Editing a minibinder for bacterial S-adenosylmethionine decarboxylase proenzyme

The starting design is a 94-residue helical minibinder that lays its first two helices across the strands and adjoining loops of its target, a bacterial S-adenosylmethionine decarboxylase proenzyme. All structures and outcomes here, including every judgment of binding, come from computed models rather than measurements.

Target sequence: MAQIELQTIQRPQECSYLGRHILAEFYGCNSNILNNMELIEEMMVDAAVECGATVVEKSFHMFSPYGVSGVVIISESHLAIHTWPELGYAAVDLFTCGETCDPKVAYEYLKKQFNAISTSYSELKRGLMNAENGEVLIKPFEIKEQQ

Starting design: GHGGFPPSPEELEAELESLFDFVLVFARAVENNPSEEFSQSLLSFFSIFVSTQDELFEAFLEYFGLDPDDFEAIADEDLEAYLEFLDEIREARS

A model of the two together, with the target as the first chain:
Amino acid sequence: MAQIELQTIQRPQECSYLGRHILAEFYGCNSNILNNMELIEEMMVDAAVECGATVVEKSFHMFSPYGVSGVVIISESHLAIHTWPELGYAAVDLFTCGETCDPKVAYEYLKKQFNAISTSYSELKRGLMNAENGEVLIKPFEIKEQQ
Amino acid sequence: GHGGFPPSPEELEAELESLFDFVLVFARAVENNPSEEFSQSLLSFFSIFVSTQDELFEAFLEYFGLDPDDFEAIADEDLEAYLEFLDEIREARS
Repeated sequence: MAQIELQTIQRPQECSYLGRHILAEFYGCNSNILNNMELIEEMMVDAAVECGATVVEKSFHMFSPYGVSGVVIISESHLAIHTWPELGYAAVDLFTCGETCDPKVAYEYLKKQFNAISTSYSELKRGLMNAENGEVLIKPFEIKEQQ
Repeated sequence: GHGGFPPSPEELEAELESLFDFVLVFARAVENNPSEEFSQSLLSFFSIFVSTQDELFEAFLEYFGLDPDDFEAIADEDLEAYLEFLDEIREARS
């Protein structure tokens, strides 16, 4: 069996990780909610608390004529949002470290608060590591080099 | 906001000053936690702003006398350039 049919393909070993990153998109949101910086800040802070995080610092900015960007800094992690009220669209980053904060909980909270018509998300596990011979062989997340 | 008219010079300056305070939080967060993963996640978020609010970010760089090459580098998610940009933000706060 010299050709491709009999090749054994090695599966990557299941790995531990240092953090979780949810990239979430919210469509058909209420434009007045998305353009309300104070309300967006409240919702983002509450999402952090719901997922088990402790807020260290926060900063939110209102763009002219529409839009809010904001970040909630939690211990070695963050929750962040950009809104496009004119499109009814919000993009949310939920990056958490450790096992006590569950970013999926923050996502589900915001899903309810934004009352979006539809949502989607993808999740990345960051700092993937596995062991071979009892040692870590795969480095955590690395900076991409410029070409 | 102020309806459909372009912002006055005073309104634009106020927005740029508010944006500086917003960006300064990133600079402090990275300084307090120099983890590559944390910094990369903030860069990935910030690059969306740069790519979608390009005119505002260009005005920001000009208004605060920052390196105009930071625009393209941050949009391309160059982590070292981003960290240098955040250092410049902290130094510009004087």

On binder helix 1, F22 covers target S59, F60 and H61, while F26 rests on target V71. On helix 2, F38 meets target E76 and S77, and F45 lies over target A80 to H82. Each trial edits the working design, meaning the best so far. Edits come in groups, so no single one can take the credit or blame.

What do L19A and T52I do to the starting design? They are predicted to destabilize the complex greatly. Binder L19 lay against target H61, and T52 against target W84. Alanine shortens one side chain and isoleucine removes the other's hydroxyl, but the variant has no reliable placement to show which matters.

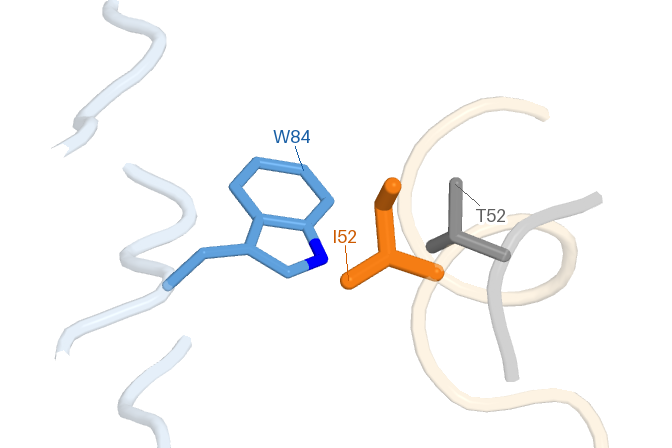
T52I near target W84, laid onto the earlier pose, with the old side chain gray, the new one orange and target residues blue. Here and below, any dashes link polar atoms that lie close in one sampled model; only those that persist from model to model count as bonds in the text.

How do F22Y, F38L and L79S fare? A large destabilization is predicted, leaving the pose uncertain. Tyrosine adds a hydroxyl that may fit poorly against target S59 to H61, and leucine replaces the ring beside target E76 and S77. Binder L79, in helix 5, had no consistent target contact.

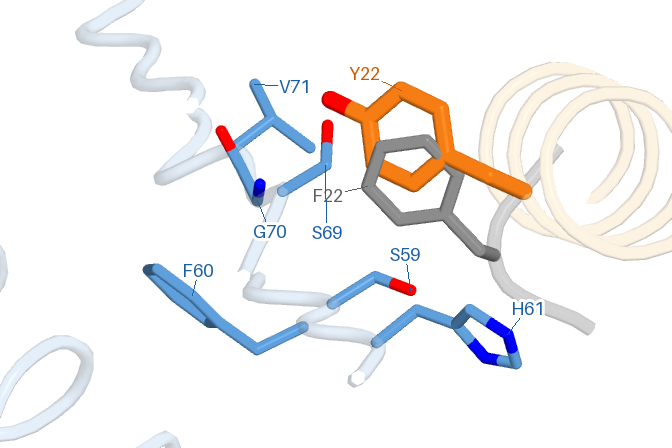
F22Y among target S59, F60, H61, S69, G70 and V71.

What about E15D, F22I and L42F? These are predicted to stabilize the complex and enter the working design. The pose shifts. Binder D15 keeps the hydrogen bond to the target's S64 backbone and adds contact with F63. I22 touches target S59, H61, F63 and V71, suggesting that a compact hydrophobic group suffices on these strands. The gain comes although position 42 leaves target H78 and binder R28 loses its salt bridge to target E57.

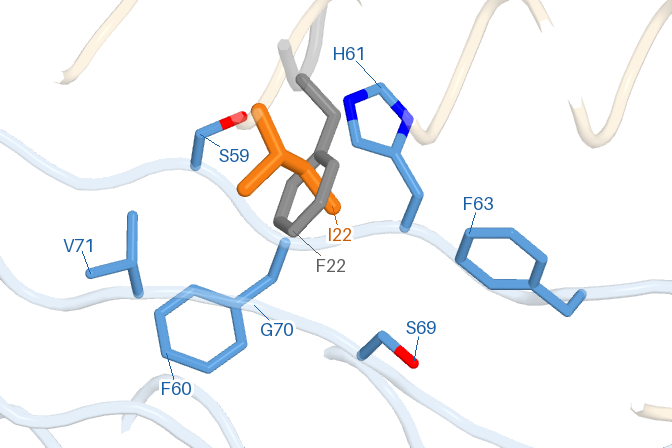
F22I with target S59, F60, H61, F63 and V71.

Suppose S18G, V25N and Q53R come next? The models predict a more stable complex, so all three are kept. Glycine gives up most of the contact with target H61 and F63, while binder D15 gains a hydrogen bond to H61. N25 hydrogen-bonds to target S59, which valine could only touch. In the binder loop after helix 2, Q53 rested on target H82; the longer arginine also reaches W84 and hydrogen-bonds to S69, H82 and the T83 backbone, plausibly anchoring this end.

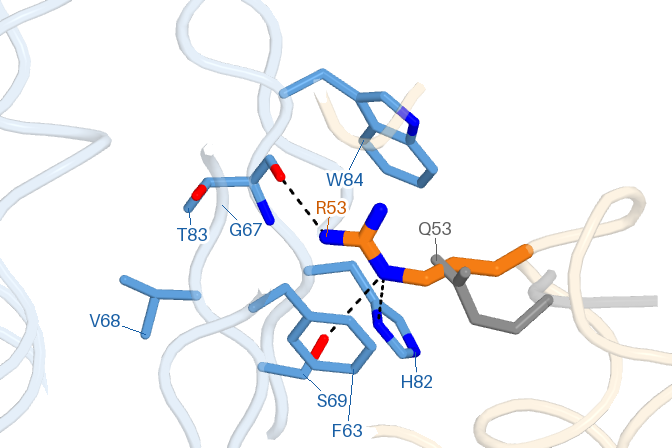
Q53R with target S69, H82, T83 and W84.

Where do G18M, S35V and I48W lead? They are predicted to destabilize the complex severely, and no dependable pose emerges. Valine cannot make the hydrogen bond from binder S35 to target E76. Binder G18 only grazed target H61, as I48 did H21, L23 and D93, so the larger replacements may crowd the surface.

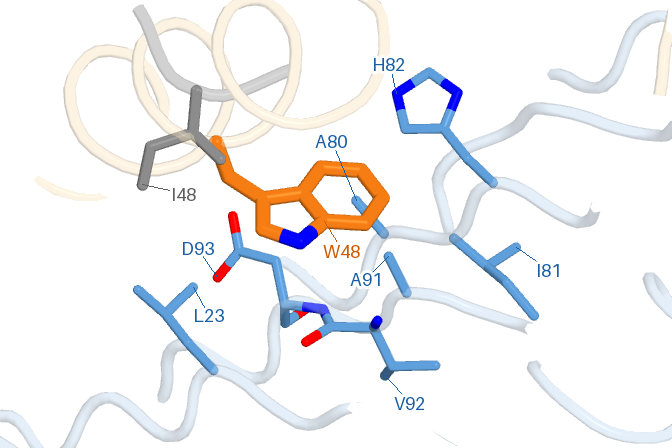
I48W laid onto the earlier pose near target L23, H82 and D93.

How does the complex respond to F45H and I48F? It is predicted to be destabilized. Binder F48 gains broad contact, including target L23, A80, H82 and D93. However, the more polar H45 keeps target V71 and H78 but loses A80, and binder F49 loses target G70, A80 and its backbone hydrogen bond to H82. The new ring may compete with its neighbor for space.

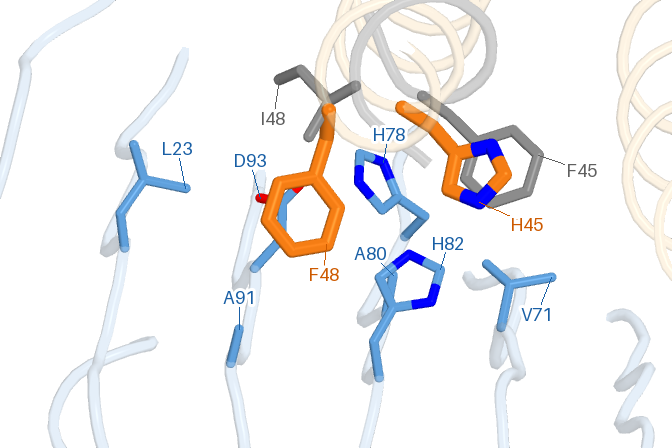
I48F and F45H with target L23, V71, H78, A80, H82 and D93.

What follows from E11R and N25F? The pair is predicted to destabilize the complex. Binder R11 stays beside target S64 and adds a hydrogen bond to the M62 backbone, while F25 trades the hydrogen bond with target S59 for contact with K58 and S59. The pose shifts and binder I22 leaves target F60 and V71, losses that may outweigh the gains.

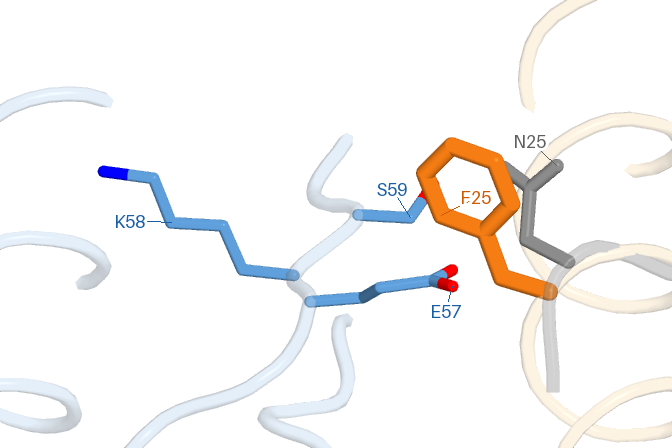
N25F beside target E57, K58 and S59.

And F26L, S44D and T52S? The prediction is a sharply destabilized complex in a shifted pose. Binder F26 spanned target V71, I73 and H78, whereas leucine only brushes I73, and serine at 52 loses threonine's contact with target H82. Binder D44, replacing a scarcely engaged serine, forms a salt bridge with target R126, but this apparently cannot compensate.

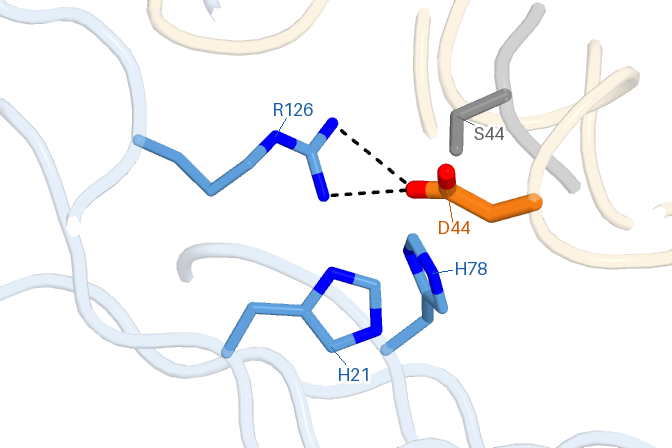
S44D with target H21, H78 and R126.

What happens with N32R and F38V? They are predicted to stabilize the complex and join the working design. Binder R32 comes just within reach of target E57, where asparagine had no lasting contact. V38 retains target E76 but gives up I73 and S77. Elsewhere, binder I22 gains target S69 and R53 gains target F63. The smaller valine may let the helices settle, though the contacts offer no clear explanation.

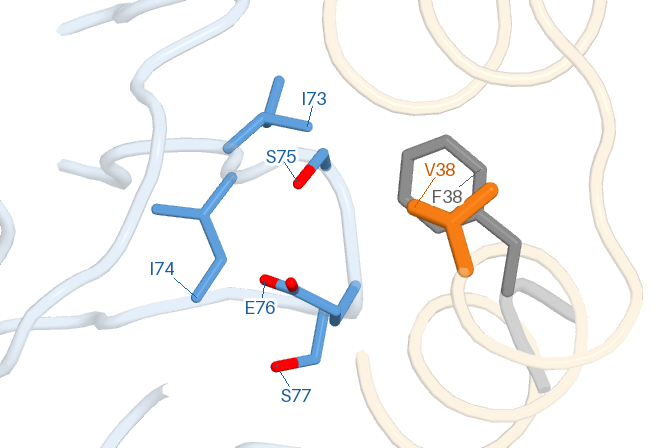
F38V beside target I73, E76 and S77.

How do S35L and V38A compare? This pair is predicted to destabilize the complex. Binder S35 was only skimming target S75, and leucine now leans on E76, but A38 scarcely reaches the target loop that valine touched. Alanine may be too small here.

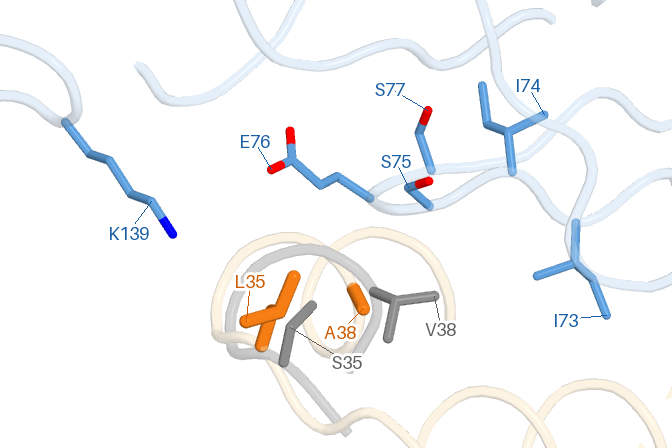
V38A and S35L near target S75, E76 and S77.

What comes of A14R, L19I and N33Q? Heavy destabilization is predicted, with no trustworthy pose. Binder A14 was just touching target H61, L19 lightly met target F63 and H82, and N33 had no regular partner. Such sparse contacts do not explain the result.

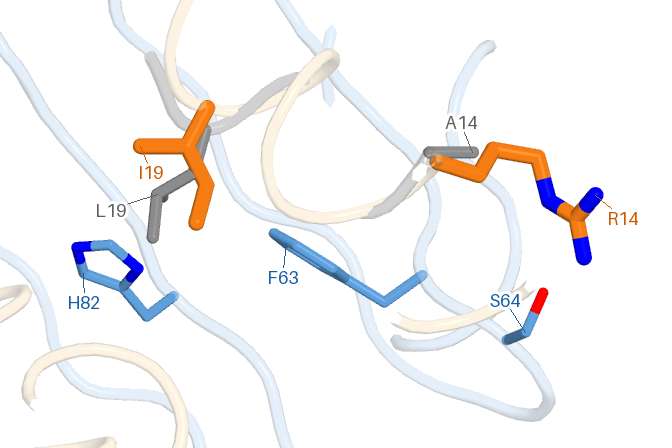
L19I and A14R near target F63, S64 and H82.

What is the effect of G3H, S41N and L56M? Together they are predicted to destabilize the complex strongly. Binder H3 adds only a faint touch on target Y66. Like serine, N41 contacts target S77 and F95 and hydrogen-bonds to H78, but it loses the bond to the H78 backbone. M56, in helix 3, largely loses leucine's hold on target F63. Both sites may depend on an exact fit.

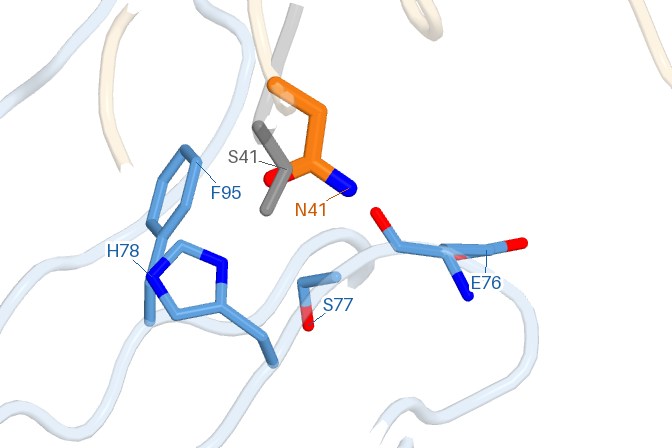
S41N with target E76, S77, H78 and F95.

How about F26Y, A29R and E37D? The complex is predicted to be greatly destabilized, and its arrangement is unclear. Tyrosine brings a hydroxyl toward the greasy patch at target V71 and I73. Arginine may not fit where alanine nestled against target E57 and I73, and aspartate shortens the side chain that reached target E76 and C97.

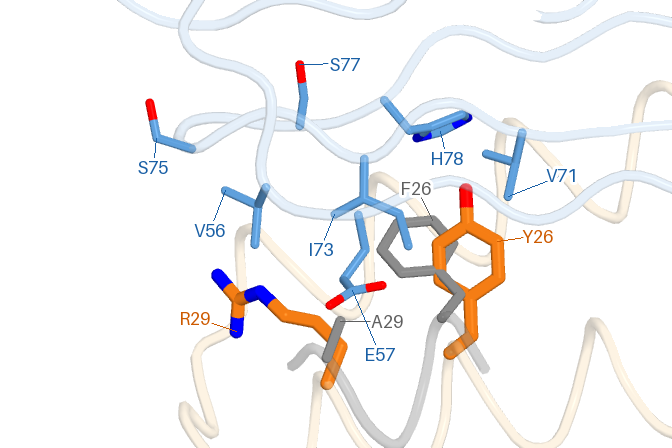
F26Y and A29R laid onto the earlier pose near target E57, V71, I73 and H78.

What do A29G, F45V and E55R bring? They bring a large predicted destabilization and no credible pose. Glycine removes the methyl against target I73 and may loosen helix 1, while valine drops the ring covering target V71 and H78. Arginine reverses the charge of binder E55, which hydrogen-bonded to target W84.

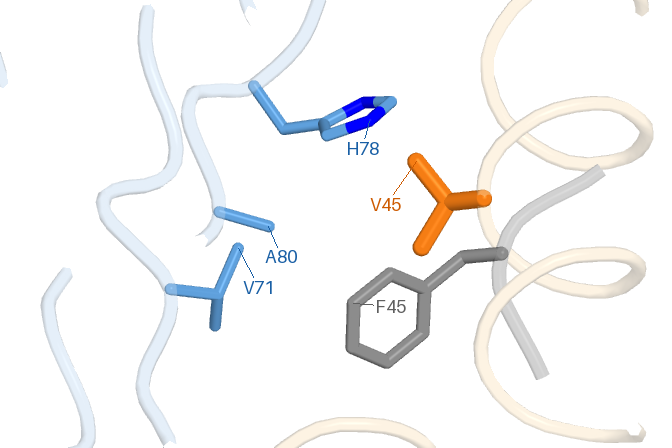
F45V near target V71, H78 and A80.

How do H2Y, D15W and R53Y turn out? They are predicted to destabilize the complex drastically, leaving the placement unresolved. Binder H2 had only glancing contact with target Y66. D15, however, hydrogen-bonded to target H61 and the S64 backbone, and R53 to target S69 and the V68 and T83 backbones. Bulky aromatics probably cannot reproduce these bonds.

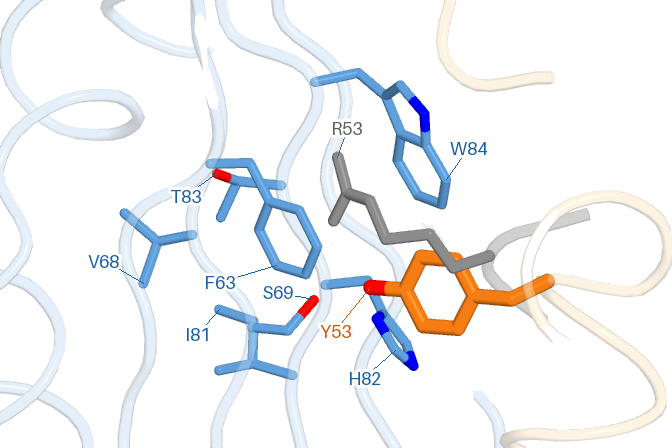
R53Y laid onto the earlier pose among target F63, V68, S69, H82, T83 and W84.

The best design carries E15D, S18G, F22I, V25N, N32R, F38V, L42F and Q53R. It has a confidently modelled interface and is predicted to form a far more stable complex than the start.

Final design: GHGGFPPSPEELEADLEGLFDIVLNFARAVERNPSEEVSQSFLSFFSIFVSTRDELFEAFLEYFGLDPDDFEAIADEDLEAYLEFLDEIREARS

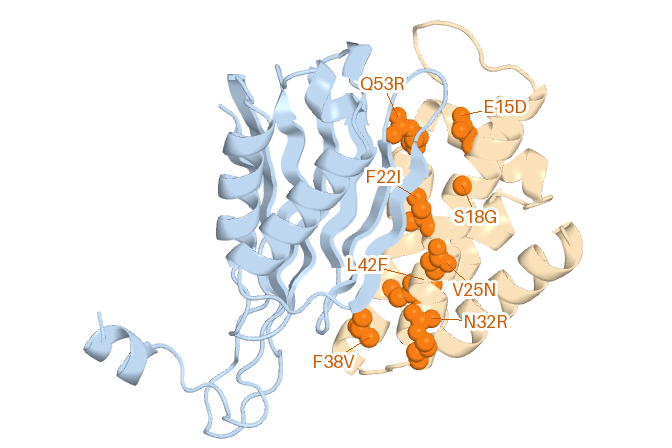
The whole final complex, with the target pale blue, the binder pale orange and side chains that differ from the start as orange spheres.

Against this target, the predictions favor a hydrophobic center on the strands: binder I22 over target F60 and V71, F26 and F45 around target V71 and H78, and F49 against target A80 and H82. Binder L56 covers target F63. Around that center they favor well-fitted hydrogen bonding, from binder D15 to target H61 and S64, N25 to target S59, S41 to target H78, and the long R53 to target S69 and nearby backbone. Compact residues appear to suit binder positions 18 (glycine), 29 (alanine) and 38 (valine).

With the caution that edits were tested in groups, the predictions argue against replacing binder F26 or F45, adding bulk at 18 or 48, and putting aromatics in place of the hydrogen-bonding residues at 15, 25 and 53.